A glutamate on a helix near the N-terminus was the most distinctive residue of the site, engaged by both CDR1 and CDR3 of the starting nanobody (VHH). It belonged to the target, a tRNA-specific adenosine deaminase from Eubacteriales. All structures and outcomes described here were computed, and none was measured.

Target sequence: MTRDEEFMSAALELAQKAKEAGEVPVGAVVVYDNRIIASAYNRREGDRCAIAHAELLAIEQACAYRGGWRLFGCKLYVTLEPCVMCAGAAINARLDRVVFGAPDLRFGALGSLTDINSLGLNHKLKVTGGVLEEECRALLQEFFRERR

Starting nanobody sequence: QVQLQESGGGTVQPGGSLKLSCSAAPELRLSRYVVGWFRQAPGQEREFVAGIESDDGPTYYADSVKGRFTISRDNAMNAVYLQMNSVKAEDTAVYYCAAGFVAPYIRDSEFYIYWGQGTQVTVSS

The predicted pose of the binder on its target:
Amino acid sequence: MTRDEEFMSAALELAQKAKEAGEVPVGAVVVYDNRIIASAYNRREGDRCAIAHAELLAIEQACAYRGGWRLFGCKLYVTLEPCVMCAGAAINARLDRVVFGAPDLRFGALGSLTDINSLGLNHKLKVTGGVLEEECRALLQEFFRERR
Amino acid sequence: QVQLQESGGGTVQPGGSLKLSCSAAPELRLSRYVVGWFRQAPGQEREFVAGIESDDGPTYYADSVKGRFTISRDNAMNAVYLQMNSVKAEDTAVYYCAAGFVAPYIRDSEFYIYWGQGTQVTVSS
């Protein structure tokens, strides 16, 4: 198992917790120096909060740990391609790299629907997709199948 | 769902010793996790006791147990232990093993995603 797969596996375990809580199964971790410094899963329904996405919650935890808003040297691992909101948060936080599992053809902002790096902002993210893609996709498909 | 399982609880006299074990199914390799011991006495909130970071990471202790309790891990047995020495009446509680990923918040129970059922430790003369 590669290092990226190990961290995505942790994010996937968090996505499973989201599913158990009735949330869209998305999980995220923030990594610095090969240590997980933040972890979260989707809580939009439980927190009754439109912006309580796994990515934002993990970024907030990481900022609290660092004592500041800049996450230089940090990588975000998330099971589903970030939307515009979360991709924008990643840029604003100065993350070095975003790694995602499954692409999001409808809302993904790191190569599917759009690519936020193409907007000429003052920071660009290194992006890797497809890490444990089948497992990440399968969990999402199972969740939506069960809700039909 | 496979969970953590604590064992080793029981009754012990003040000043005595007890060793708690936390084990998990093979698919949940504890070496990958931050593992913490928490305890809850009747009418009190759950409190952090000891924690150990993943792999060969450092250990952490609540002030109330420093010098008396030792946390350790045995990756071959897929287990984490809490050695309780010089126990006191205030150590009486249900002890829980928990696993998560976030080392900076090792003392905060909300950052743990797997929990055991708990094991009772009673310190009585």

Residues were numbered sequentially along each chain, not by an antibody scheme. The glutamate, Glu13, formed a salt bridge with binder Arg32 and hydrogen bonds with binder Tyr33 and Tyr114. CDR3 also lay across the target strand from Ile36 to Ser39 and reached Gln61 and Tyr65 on another helix.

## Trial 1: Y33V and I113H

Binder Tyr33 in CDR1 had hydrogen-bonded to and rested against target Glu13. Ile113 in CDR3 had packed against target Leu14 and Lys17, its backbone hydrogen-bonding to the lysine. The variant was predicted to bind much more weakly than the starting design and had no reliable pose. Valine lacks a hydrogen-bonding side chain and histidine is more polar than isoleucine, so either edit could have contributed.

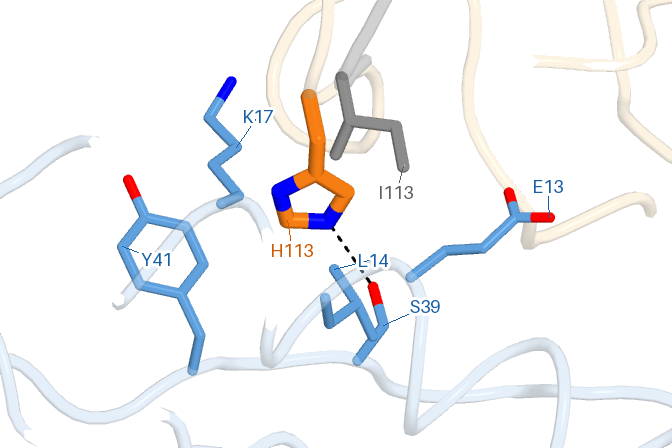
I113H is shown with target Glu13, Leu14 and Lys17, with the old side chain in gray, the new one in orange and target residues in blue. Throughout, dashed lines are the polar contacts of just the one model drawn; the text goes by what most predictions agree on, which may be fewer bonds.

## Trial 2: A103I and P104S

In CDR3, Ala103 had only grazed target Arg35 and Ile36, while Pro104 had sat against target Ile37 and Tyr65. Weaker binding was predicted, and the complex could not be modelled with confidence. Isoleucine may have crowded the strand, or serine may have loosened the loop and offered less packing surface.

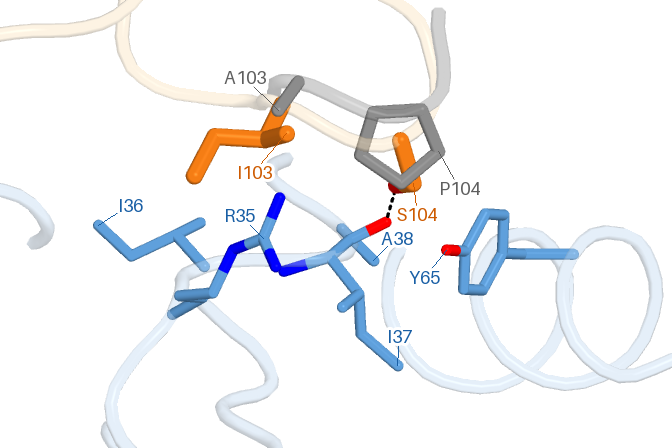
P104S and A103I are shown with target Arg35, Ile36, Ile37 and Tyr65.

## Trial 3: E53R and F101R

Glu53 in CDR2 had formed a salt bridge with target Arg35, and Phe101 in CDR3 had nestled among target Ala10, Glu13, Leu14 and Ile36. With arginine at both positions, the nanobody was predicted to bind far more weakly. No dependable pose emerged. Plausibly, one edit turned attraction into repulsion while the other put a charge on a largely nonpolar patch.

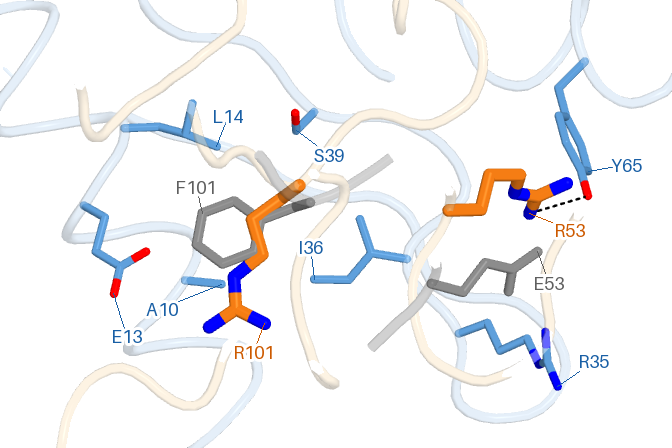
F101R and E53R are shown with target Ala10, Glu13, Leu14, Arg35 and Ile36.

## Trial 4: A103P and Y114F

These CDR3 edits replaced Ala103, at the fringe of the target strand, and Tyr114, which had hydrogen-bonded to target Glu13. The prediction was for much weaker binding, with the nanobody's placement uncertain. Proline may have distorted the loop, and phenylalanine removed a polar contact without offering another, but the two effects could not be separated.

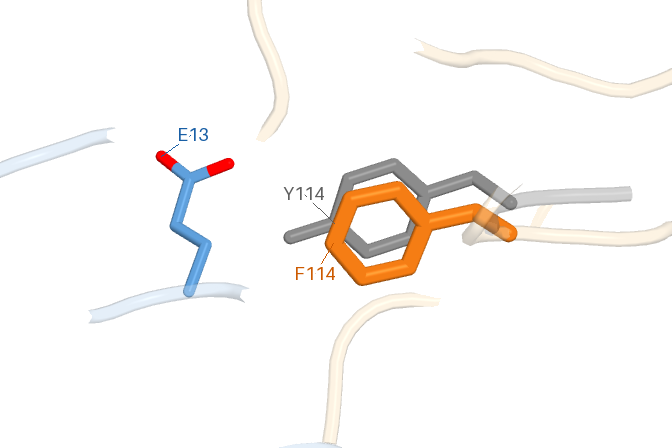
Y114F is shown with target Glu13.

## Trial 5: Y105M and Y114L

Tyr105 in CDR3 had leaned on target Tyr65 and hydrogen-bonded to its backbone, while binder Tyr114 had bonded to target Glu13. This variant was expected to bind more weakly, leaving the starting design as the best design so far. Its contacts were unresolved, although neither new side chain could have reproduced the hydrogen bond of a tyrosine hydroxyl.

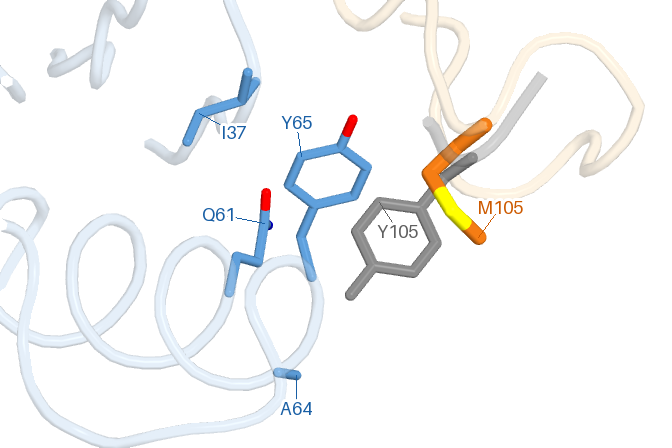
Y105M is shown with target Ile37, Gln61, Ala64 and Tyr65.

## Trial 6: Y33H and D56R

Binder Tyr33 had made both packing contact and a hydrogen bond with target Glu13, whereas Asp56 in CDR2 had no consistent partner. The variant was predicted to bind more tightly, and both edits were carried forward. His33 kept the hydrogen bond without the packing, Arg56 made no lasting contact, and binder Arg32 lost its salt bridge to Glu13. These contacts did not explain the gain.

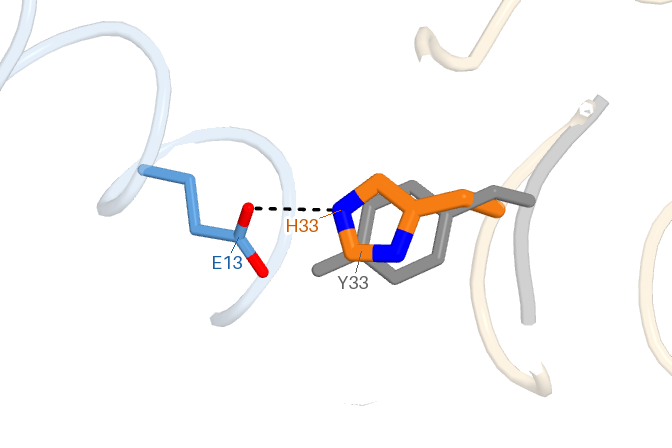
Y33H is shown with target Glu13.

## Trial 7: H33Y and F111Y

Binder His33, hydrogen-bonded to target Glu13, reverted to tyrosine, and a hydroxyl was added to Phe111 in CDR3, which had rested on target Gln61. Predicted binding was far weaker than for the best design so far, and no trustworthy pose was found. Because Tyr33 had been accommodated in the starting design, suspicion fell on the hydroxyl at position 111, though that edit was not tested alone.

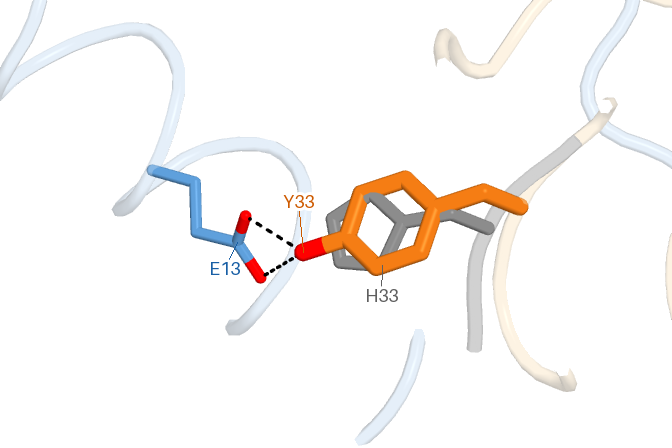
H33Y is shown with target Glu13.

## Trial 8: F101E and V102T

Binder Phe101 had covered target Ala10, Glu13, Leu14 and Ile36, and its neighbor Val102 had lain against target Ile37 and Ala38. The edited nanobody was predicted to bind much more weakly and could not be placed reliably. Both edits made nonpolar contacts more polar, and the new glutamate may also have been repelled by target Glu13.

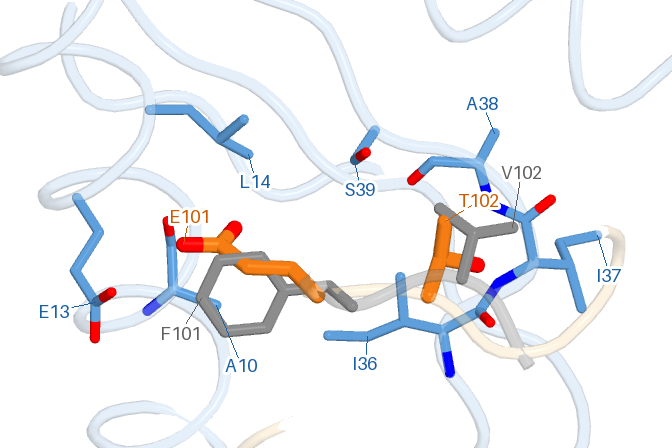
F101E and V102T are laid onto the earlier design's pose, with target Ala10, Glu13, Leu14 and Ile36 to Ser39.

## Trial 9: F101K and Y105W

Lysine replaced binder Phe101, which had bridged the target's helix and strand, and tryptophan replaced binder Tyr105, which had packed against target Tyr65. Much weaker binding was again predicted, without a well-defined complex. As with arginine and glutamate, a charge at position 101 probably suited the patch poorly, although the bulk of tryptophan could also have mattered.

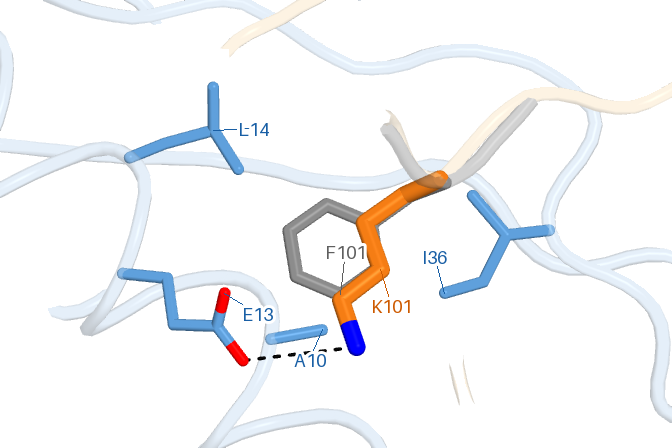
F101K is shown with target Ala10, Glu13, Leu14 and Ile36.

## Trial 10: E53I and F111D

Binder Glu53 had paired with target Arg35, and the ring of binder Phe111 had met target Gln61. The resulting design was computed to bind far more weakly, and its pose was uncertain. Isoleucine could not have kept the salt bridge, and aspartate offered little of the ring's surface, so both losses were plausible causes.

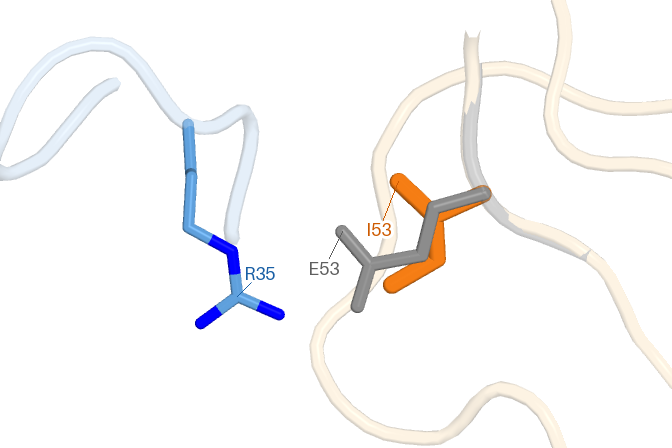
E53I is laid onto the earlier design's pose, with target Arg35.

## Trial 11: F101L and P104T

Binder Phe101 had touched target Ala10, Glu13, Leu14 and Ile36, and binder Pro104 had touched target Ile37 and Tyr65. This variant was predicted to bind much more weakly. Leu101 still reached Ala10 and Leu14 but missed Glu13 and Ile36. Thr104 stayed against Tyr65 and traded its packing on Ile37 for a hydrogen bond to that residue's backbone. Reduced packing along the target strand, at either position, probably outweighed the new bond.

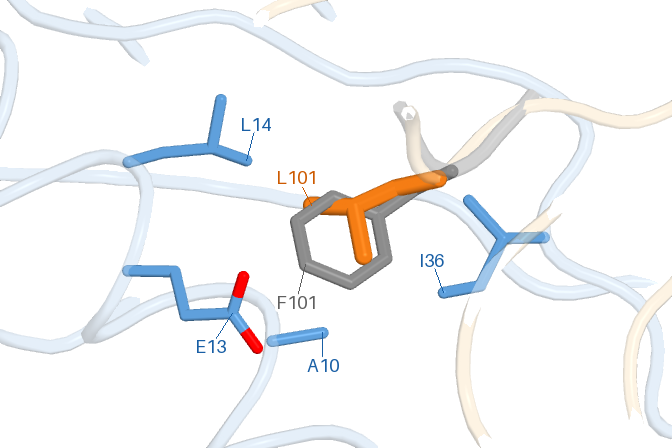
F101L is shown with target Ala10, Glu13, Leu14 and Ile36.

## Trial 12: P104H and Y114R

Binder Pro104 had rested against target Ile37 and Tyr65, and binder Tyr114 had hydrogen-bonded to target Glu13. Tighter binding was predicted, making this the best design so far. His104 preserved the proline's contacts, while Arg114 formed a salt bridge with target Glu20 despite lying near the positive charge of target Lys17. Framework Gln1 of the binder also came against Glu20, and binder Tyr105 no longer packed against Tyr65. The new charge pair may have driven the gain, but neither edit was isolated.

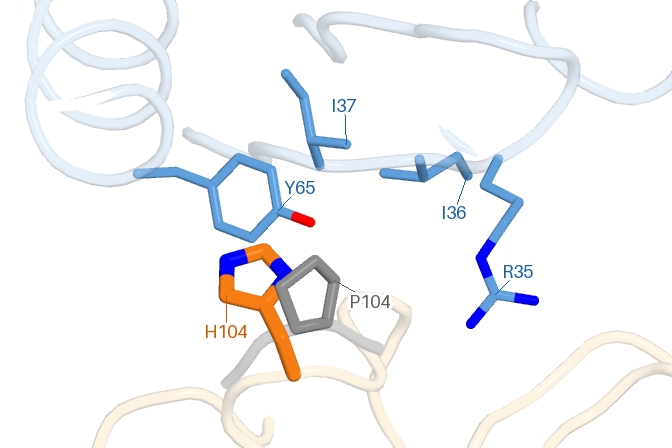
P104H is shown with target Arg35, Ile36, Ile37 and Tyr65.

## Trial 13: F101Y and F111M

Binder Phe101 had occupied the patch around target Leu14 and Ile36, and binder Phe111 had contacted target Gln61. The variant was predicted to bind more weakly. Tyr101 gained a hydrogen bond to target Glu13 but lost Leu14, while Met111 remained on Gln61. Glu13 also gained packing from binder Ile113 and a salt bridge from binder Arg114. These additions may not have repaid the loss of the Leu14 contact or of the ring at position 111.

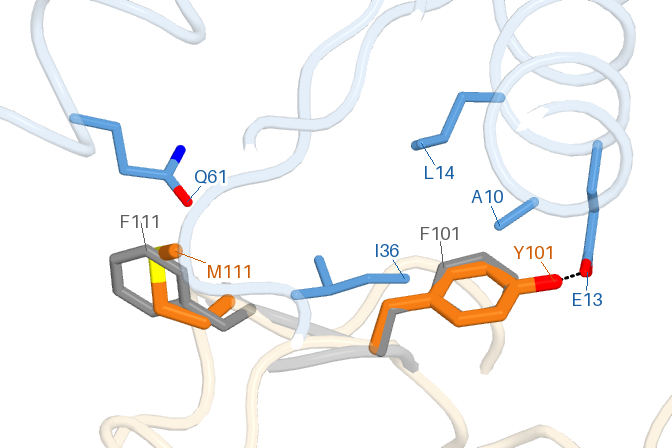
F101Y and F111M are shown with target Ala10, Glu13, Leu14, Ile36 and Gln61.

## Trial 14: F101Y and H104N

The same edit to binder Phe101 was paired with replacement of His104, which had packed against target Ile37 and Tyr65. This time, predicted binding was far weaker than for the best design so far. Binder Tyr101, Ile113 and Arg114 changed contacts as in the preceding trial, and Asn104 held Tyr65 but lost Ile37. The larger decline suggested that packing on Ile37 mattered, consistent with the threonine variant.

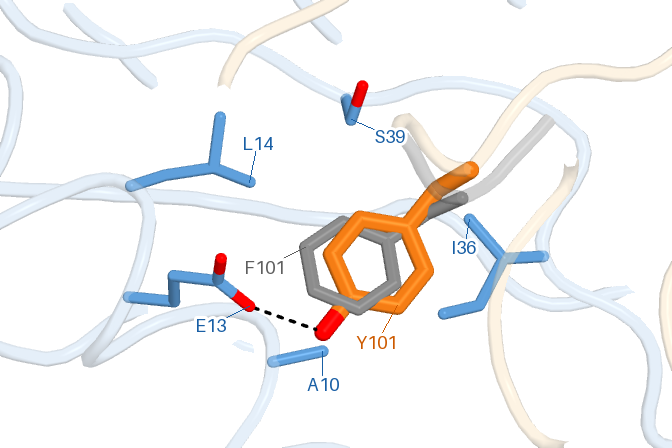
F101Y is shown with target Ala10, Glu13, Leu14, Ile36 and Ser39.

## Trial 15: E53D and Y105G

Binder Glu53 had formed the salt bridge with target Arg35, while binder Tyr105 by now only brushed target Tyr65. The nanobody was predicted to bind more tightly, and both edits were kept. Asp53 retained the salt bridge, Gly105 made no persistent contact, and binder His33 and Ile113 gained packing on target Glu13. The shorter acid or the removal of a little-used ring may have let the loops settle against the helix.

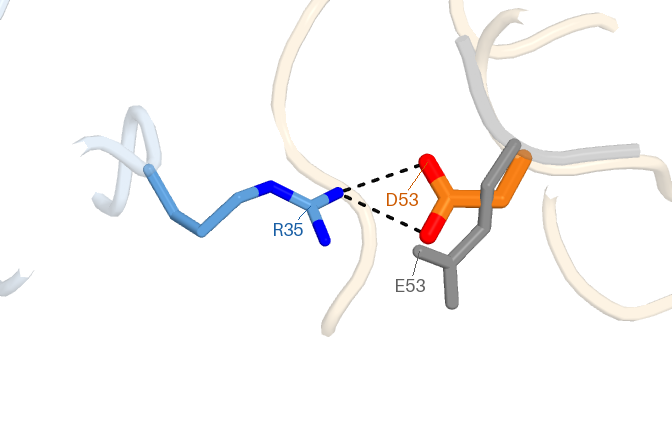
E53D is shown with target Arg35.

## The final design and what the predictions favored

The design from trial 15 was the best overall. It carried Y33H, E53D, D56R, P104H, Y105G and Y114R, had a confidently modelled interface, and was predicted to bind much more tightly than the starting nanobody.

Final sequence: QVQLQESGGGTVQPGGSLKLSCSAAPELRLSRHVVGWFRQAPGQEREFVAGIDSDRGPTYYADSVKGRFTISRDNAMNAVYLQMNSVKAEDTAVYYCAAGFVAHGIRDSEFYIRWGQGTQVTVSS

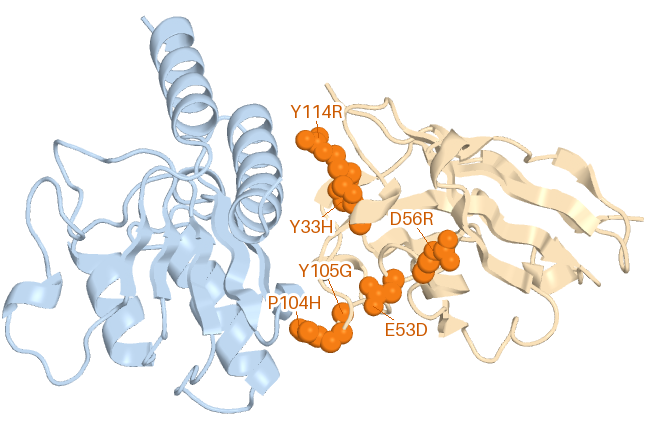
The whole final complex is shown with the target in pale blue, the binder in pale orange and the side chains that differ from the start as orange spheres.

Because edits came in pairs, preferences at single positions remained inferences. The predictions favored a nonpolar CDR3 core, with Phe101 spanning target Ala10, Leu14 and Ile36, Val102 on target Ile37 and Ala38, Phe111 on target Gln61, and Ile113 on target Leu14. At binder position 104 they favored a ring, histidine or proline, that packed against both Ile37 and Tyr65 of the target.

Around this core, they favored a hydrogen-bonding side chain at binder position 33 for target Glu13, an acid at 53 for target Arg35, and arginine at 114 for target Glu20. Position 105 needed no side chain in the final setting. They disfavored variants that put a charge, a hydroxyl or a smaller side chain at 101, removed the acid at 53, replaced Ala103 or Phe111, or gave up packing on target Ile37.